The target is an acyl carrier protein from an unclassified Streptomyces: MDTIDPTDSLAVVAAAIAGEVEIATAELDLDCPIRSIPGLESVKLLRAIAEIERVRSVAIPDDFLFEAETARELAGLIEGLPKESS

The starting binder is a nanobody, numbered sequentially along its chain: QVQLVESGGGLVQPGGRLRLSCAASGFTSGSIVIQWYRQSPGTERELVAAIDVRKGITDYGDSVKGRFTISRDNAKTTVYLEMNSLKPEDTATYYCSAFLDGRDYWGRGTQVTVSS

Co-folded model of the target and the binder:
């Protein structure tokens, strides 16, 4: 659990989403639509985004959730964000 | 330490209004999600509303959409749940919860009873 590299956007995104739907991170399909992930209700997505923002030290624009279809795509968008001062 | 104190519960007539408050302390601004859950005896907890405190983005349970509004004051110490058009089915203990640093924190709850 504590071996996730906080600078690896894909690992951080995957762990945050998998944690909310209570599956192992390795079981999460990174390439299916986020909105089709079983159990990922909108409040759980809010929580996952907050966790990603904390770990990556970024502010995720709301429209990224519309631009990215998959967890992999979301991670790619996040990688381009500037870090916030911590 | 994070502390959450709910208030504002009580007895109200059907169609009435109440405002619940969740006074939060021991956190700073950042990526925190404040949630209201409710639970009636014999049922599981049900999400009522949530707010991402920094972004102001909100979410609501289907049964309260259009009747309840979650908000925060700009001092960032209190989150509110405005409850309008209350129904007997809204009778429950309402809990404030905070998701911060990957952890959930819970208040003790406040009772809302909607009855004639």
């Amino acid at each position: 659990m504590d071996t996730i590299d906080p600078t690896d956007s894909l690992a951080v995104v995957a762990a945050a989403i998998a944690g909310e739907v209570e599956i192992a991170t390795a079981e999460l399909d990174l390439d299916c639509p986020i909105r089709s992930i079983p159990g990922l209700e909108s409040v759980k997505l809010l929580r996952a985004i907050a966790e990603i923002e904390r770990v990556r030290s970024v502010a995720i624009p709301d429209d990224f959730l519309f631009e990215a279809e998959t967890a992999r795509e979301l991670a790619g968008l996040i990688e381009g964000l500037p870090k916030e001062s911590s | 330490q994070v502390q959450l104190v709910e208030s504002g519960g009580g007895l109200v007539q059907p169609g009435g209004r109440l405002r619940l408050s969740c006074a939060a302390s021991g956190f700073t601004s950042g990526s925190i999600v404040i949630q209201w859950y409710r639970q009636s005896p014999g049922t599981e907890r049900e999400l009522v509303a949530a707010i991402d405190v920094r972004k102001g983005i909100t979410d609501y349970g289907d049964s309260v959409k259009g009747r309840f509004t979650i908000s925060r004051d700009n001092a960032k110490t209190t989150v509110y749940l405005e409850m309008n058009s209350l129904k007997p089915e809204d009778t429950a203990t309402y809990y404030c919860s905070a998701f911060l640093d990957g952890r959930d924190y819970w208040g003790r709850g406040t009772q809302v009873t909607v009855s004639s």

The site is largely helical. Target Val43, Leu46, Ile49 and Ala50 offer a nonpolar surface, flanked by basic Arg47 and Arg54 and acidic Glu51, Glu53, Asp62 and Glu84. All structures and binding outcomes here come from computation, not measurement. Each candidate is made from the best design so far, the incumbent, and compared with it.

## Candidate 1

Changing serine 31 to histidine, arginine 54 to alanine and phenylalanine 99 to tyrosine gives a predicted loss. Binder His31 hydrogen-bonds to target Glu53 and Glu84, but binder Ala54 gives up salt bridges to both. The missing charge is a plausible cause, though not isolated here. The starting design stays.

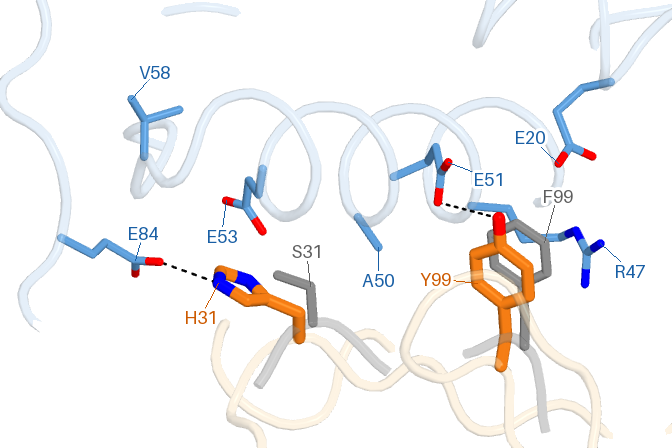
Serine 31 to histidine and phenylalanine 99 to tyrosine (old gray, new orange), near target Arg47, Glu53 and Glu84 (blue). In every panel, a dashed line is a polar contact in that particular model; only those that persist from model to model count as bonds in the text.

## Candidate 2

Glycine 102 to isoleucine is predicted to impair binding and is dropped. A backbone hydrogen bond to target Glu51 gives way to packing, apparently a poor trade despite new contacts elsewhere.

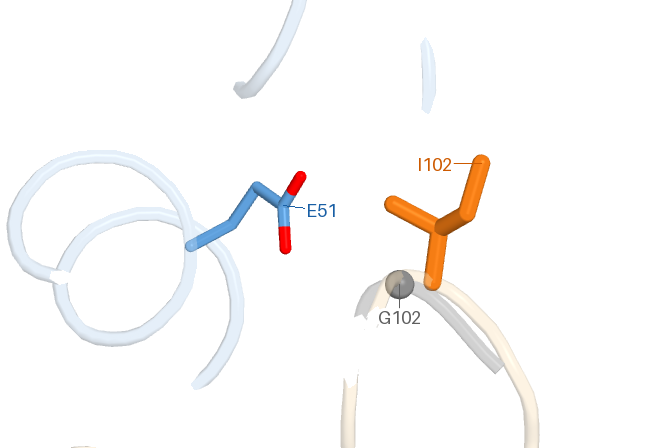
Glycine 102 to isoleucine, beside target Glu51.

## Candidate 3

With valine 33 to isoleucine, isoleucine 57 to asparagine and phenylalanine 99 to tyrosine, the nanobody is expected to be a weaker binder. Its Tyr99 adds a hydrogen bond to target Glu51, and its residue 33 shifts from target Arg47 to Ala50. Its polar Asn57, however, only grazes target Leu46 and Asp62, which may outweigh the new bond. None is kept.

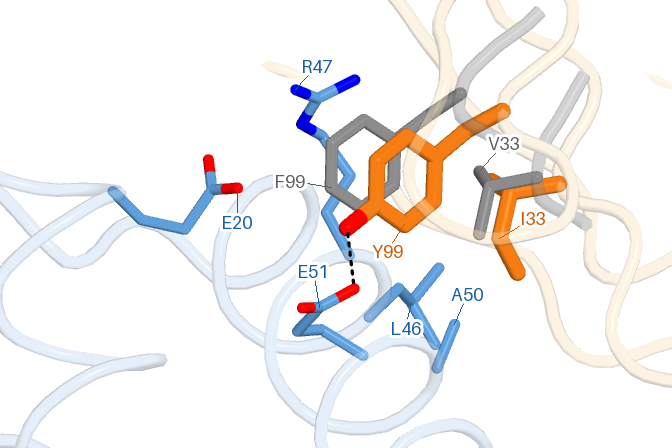
Phenylalanine 99 to tyrosine and valine 33 to isoleucine, near target Arg47, Ala50 and Glu51.

## Candidate 4

Serine 31 to threonine brings a predicted loss, so serine stays. Contact with target Ala50 survives, but the hydrogen bond to target Glu53 disappears, perhaps because the added methyl group turns the hydroxyl away.

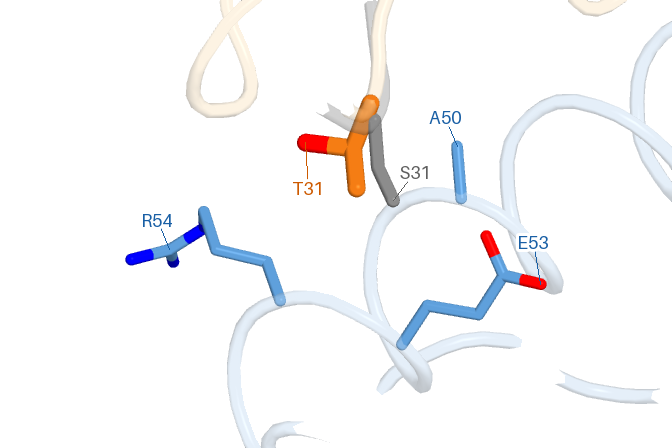
Serine 31 to threonine, near target Ala50, Glu53 and Arg54.

## Candidate 5

Leucine 100 to phenylalanine is predicted to improve binding and enters the incumbent. Neither side chain touches the target consistently, but neighboring binder Asp101 gains a salt bridge with target Arg54. The ring may act indirectly, by shaping the CDR3 loop.

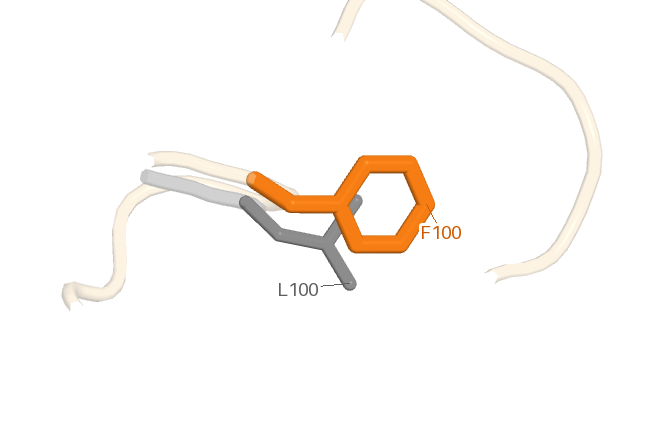
Leucine 100 to phenylalanine, with no target residue close enough to draw.

## Candidate 6

Aspartate 101 to glycine leaves predicted binding about level and is not adopted. The salt bridge and packing with target Arg54 vanish, while the binder's own Arg54 gains a hydrogen bond to the backbone of target Val58. Either this compensates or the bridge contributes little.

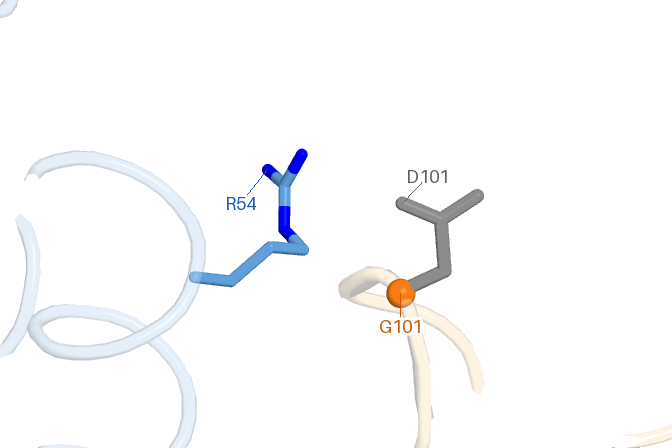
Aspartate 101 to glycine, beside target Arg54.

## Candidate 7

Arginine 54 to tyrosine causes a large predicted loss, and arginine stays. Its salt bridges with target Glu53 and Glu84 are gone, and tyrosine finds no lasting partner. This single change suggests that the acidic pair needs a positive charge opposite it.

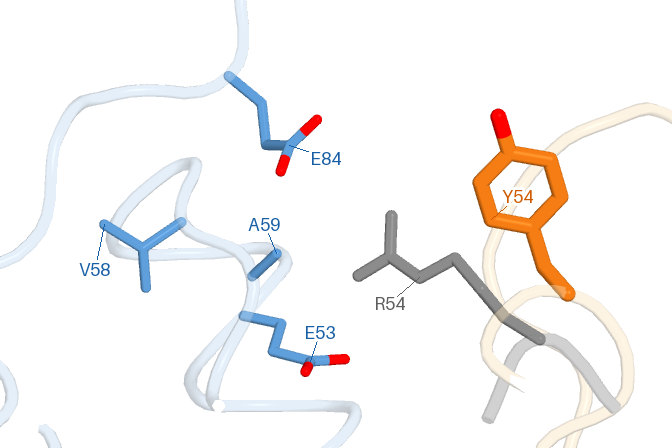
Arginine 54 to tyrosine, near target Glu53 and Glu84.

## Candidate 8

Together, alanine 50 to arginine, isoleucine 57 to serine and phenylalanine 99 to methionine are predicted to impair binding severely and are discarded. The original residues rest against target Val43, Leu46 and Arg47, among others. The variant cannot be placed reliably, so contacts cannot identify the cause.

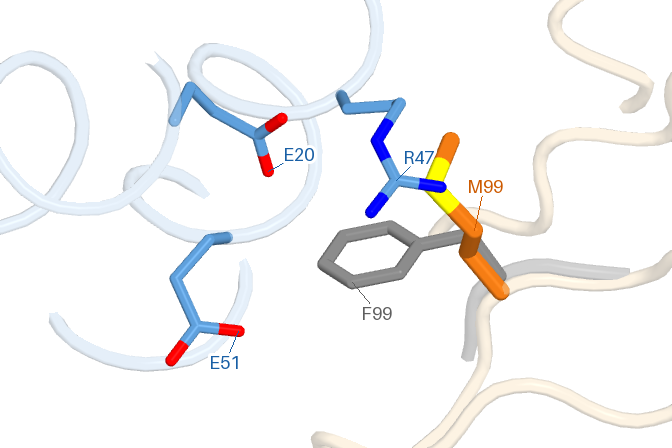
Phenylalanine 99 to methionine, with the variant overlaid on the earlier pose, near target Glu20, Arg47 and Glu51.

## Candidate 9

Serine 31 to tyrosine, lysine 55 to histidine and glycine 102 to arginine amount to a predicted tie, leaving the incumbent in place. Binder Tyr31 reaches target Glu84, while binder His55 replaces salt bridges to target Glu53 and Asp62 with hydrogen bonds. Binder Arg102 pairs with target Glu51 but approaches the positive target Arg54. Benefits and costs may cancel.

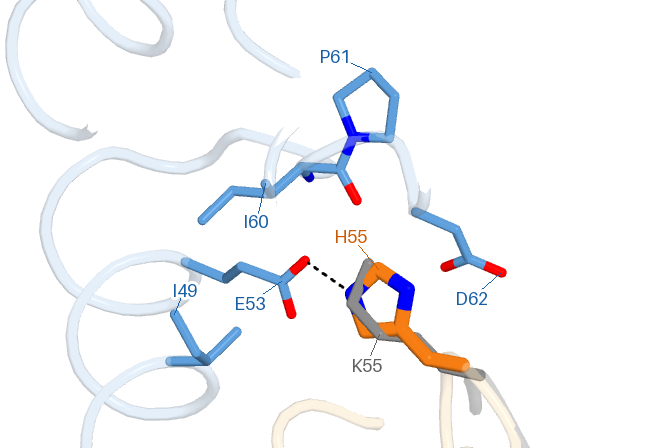
Lysine 55 to histidine, near target Glu53, Ile60 and Asp62.

## Candidate 10

A much weaker binder is expected from glutamine 35 to tryptophan, glycine 102 to histidine and aspartate 104 to glutamate, so none is retained. In the incumbent, Gln35 and Asp104 hold target Arg47, and the glycine backbone bonds to target Glu51. Larger residues might crowd this arrangement, but the variant's placement is too uncertain to tell.

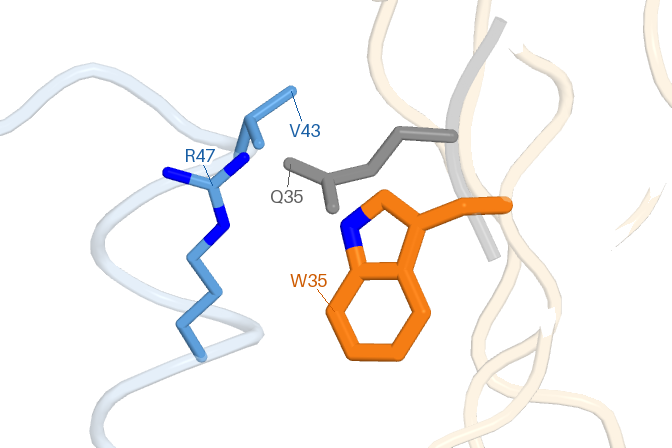
Glutamine 35 to tryptophan, near target Val43 and Arg47.

## Candidate 11

Serine 31 to tyrosine alone yields a predicted gain and a new incumbent. Serine touches target Ala50 and hydrogen-bonds to Glu53; tyrosine lies against target Glu53 and Arg54 and hydrogen-bonds to Glu84. Its reach and broad ring probably suit these long side chains.

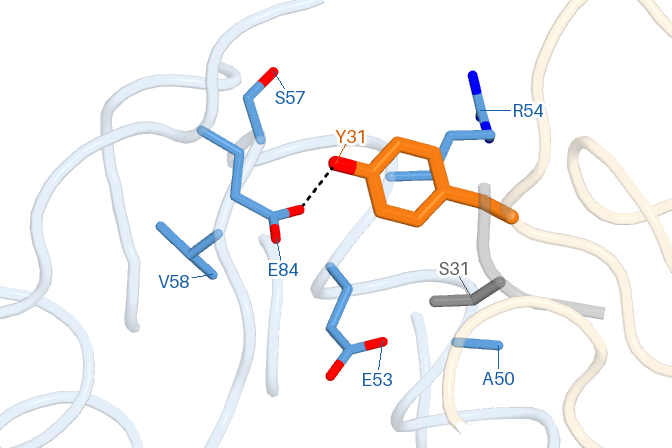
Serine 31 to tyrosine, near target Glu53, Arg54 and Glu84.

## Candidate 12

Tyrosine 31 to asparagine, lysine 55 to histidine and phenylalanine 100 to valine are predicted to improve binding, and all carry forward. Binder Asn31 and His55 both hydrogen-bond to target Glu53, and the histidine also engages target Asp62 and Leu65. This network may outweigh the lost lysine salt bridge and both rings' contacts with target Arg54, but no single change can be credited.

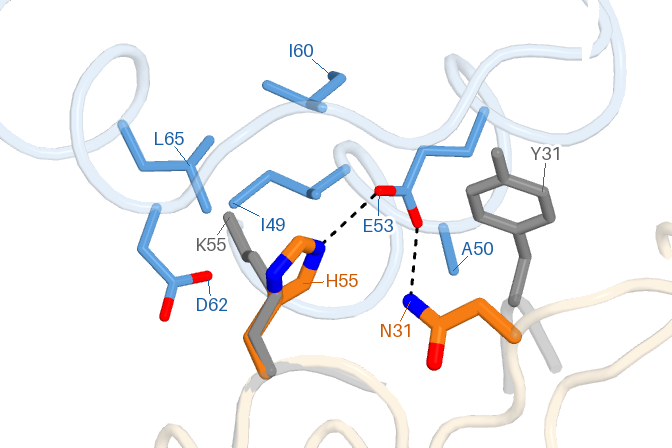
Lysine 55 to histidine and tyrosine 31 to asparagine, with the old binder overlaid on the new pose, near target Glu53, Asp62 and Leu65.

## Candidate 13

Changing asparagine 31 to tyrosine produces a large predicted loss, so asparagine stays. The ring regains its earlier contacts, but asparagine's hydrogen bond to target Glu53 goes, and binder Arg54 loses packing on target Glu53 and a bond to the target Val58 backbone. Since tyrosine helps in candidate 11, its value seems to depend on context, possibly on competition with binder His55 around the same glutamate.

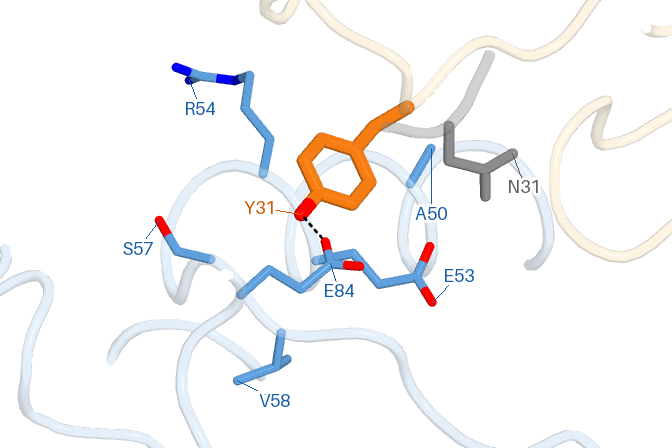
Asparagine 31 to tyrosine, near target Ala50, Glu53, Arg54 and Glu84.

## Candidate 14

Histidine 55 to lysine, phenylalanine 99 to glutamine and aspartate 104 to glutamate are predicted to impair binding greatly and are set aside. Lysine pairs with target Glu53 but abandons Asp62 and Leu65. Glutamine hydrogen-bonds to target Arg47, while glutamate loses aspartate's salt bridge to it. Keeping a charge need not keep its geometry, although any of the three changes could contribute.

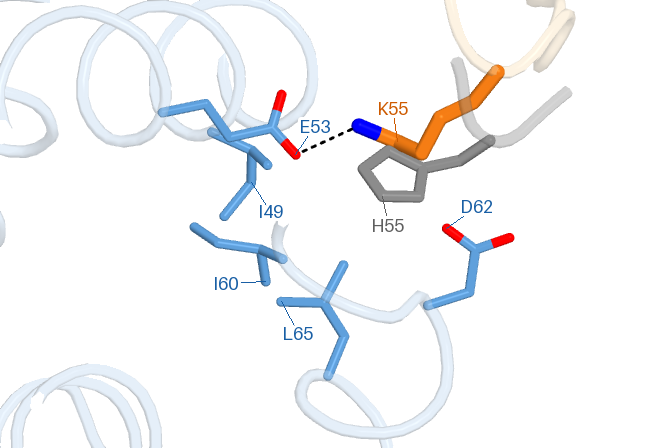
Histidine 55 to lysine, near target Glu53, Asp62 and Leu65.

## Candidate 15

With glycine 30 to isoleucine, aspartate 52 to leucine and valine 100 to phenylalanine, the design is expected to be a stronger binder and becomes the incumbent. Binder Asp52 touches target Leu46 but sits near the like-charged target Glu53. Leucine removes that repulsion and covers target Leu46, Ile49 and Ala50. This is the likeliest explanation, though binder Ile30 and Phe100, which lack stable target contacts, could help indirectly.

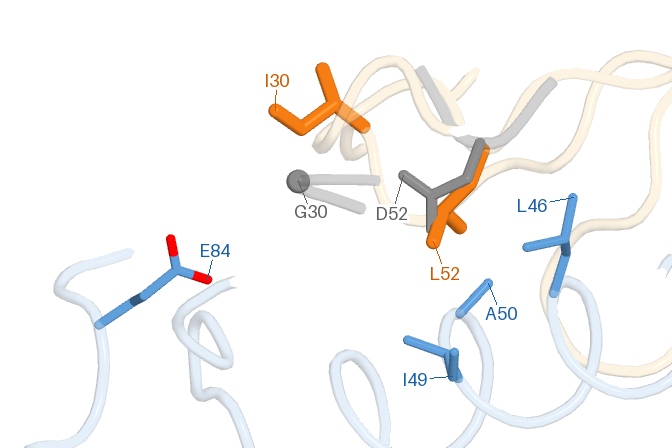
Aspartate 52 to leucine and glycine 30 to isoleucine, with target Leu46, Ile49, Ala50 and Glu84.

## Candidate 16

Threonine 58 to isoleucine makes little predicted difference and is not kept. Threonine only brushes target Leu46 and isoleucine makes no persistent contact, consistent with a peripheral position.

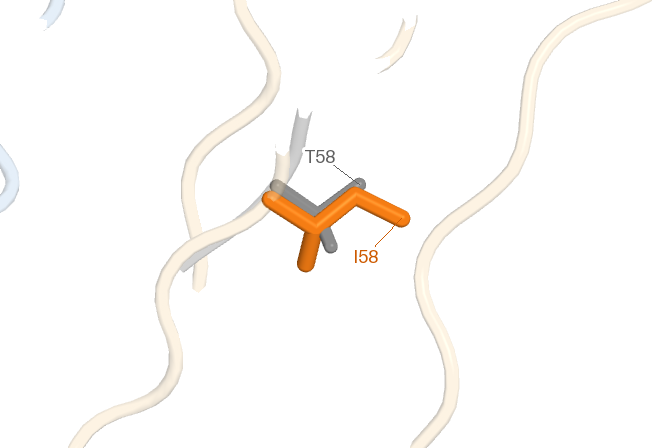
Threonine 58 to isoleucine, with no target residue near enough to show.

## The resulting design

The best design overall is candidate 15: QVQLVESGGGLVQPGGRLRLSCAASGFTSINIVIQWYRQSPGTERELVAAILVRHGITDYGDSVKGRFTISRDNAKTTVYLEMNSLKPEDTATYYCSAFFDGRDYWGRGTQVTVSS

It carries Ile30, Asn31, Leu52, His55 and Phe100. Its interface is modelled with confidence, and it is expected to be a much stronger binder than the start.

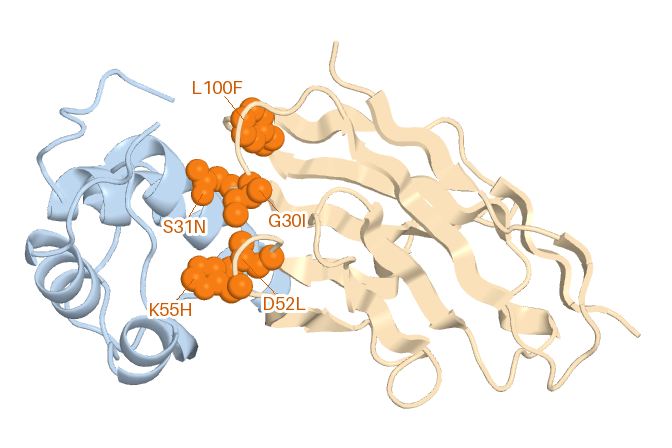
The final complex, with the target pale blue, the binder pale orange and side chains that differ from the start as orange spheres.

The predictions favor a nonpolar center, with binder Val33, Leu52 and Ile57 around target Leu46, and binder Leu47 and Ala50 against target Val43. At the acidic edge they favor a positive binder Arg54 facing target Glu53 and Glu84, alongside a hydrogen-bonding His55. With that histidine present, a compact asparagine is preferred to tyrosine at binder position 31.

The favored designs also keep binder Gln35, Phe99 and Asp104 around target Arg47, binder Asp59 by target Ser42, and binder Gly102 by target Glu51, although only the glycine is tested alone. The predictions argue against removing the charge at binder position 54 or putting isoleucine at 102 and, more tentatively, against an acid at 52, a small polar residue at 57 or a longer acid at 104.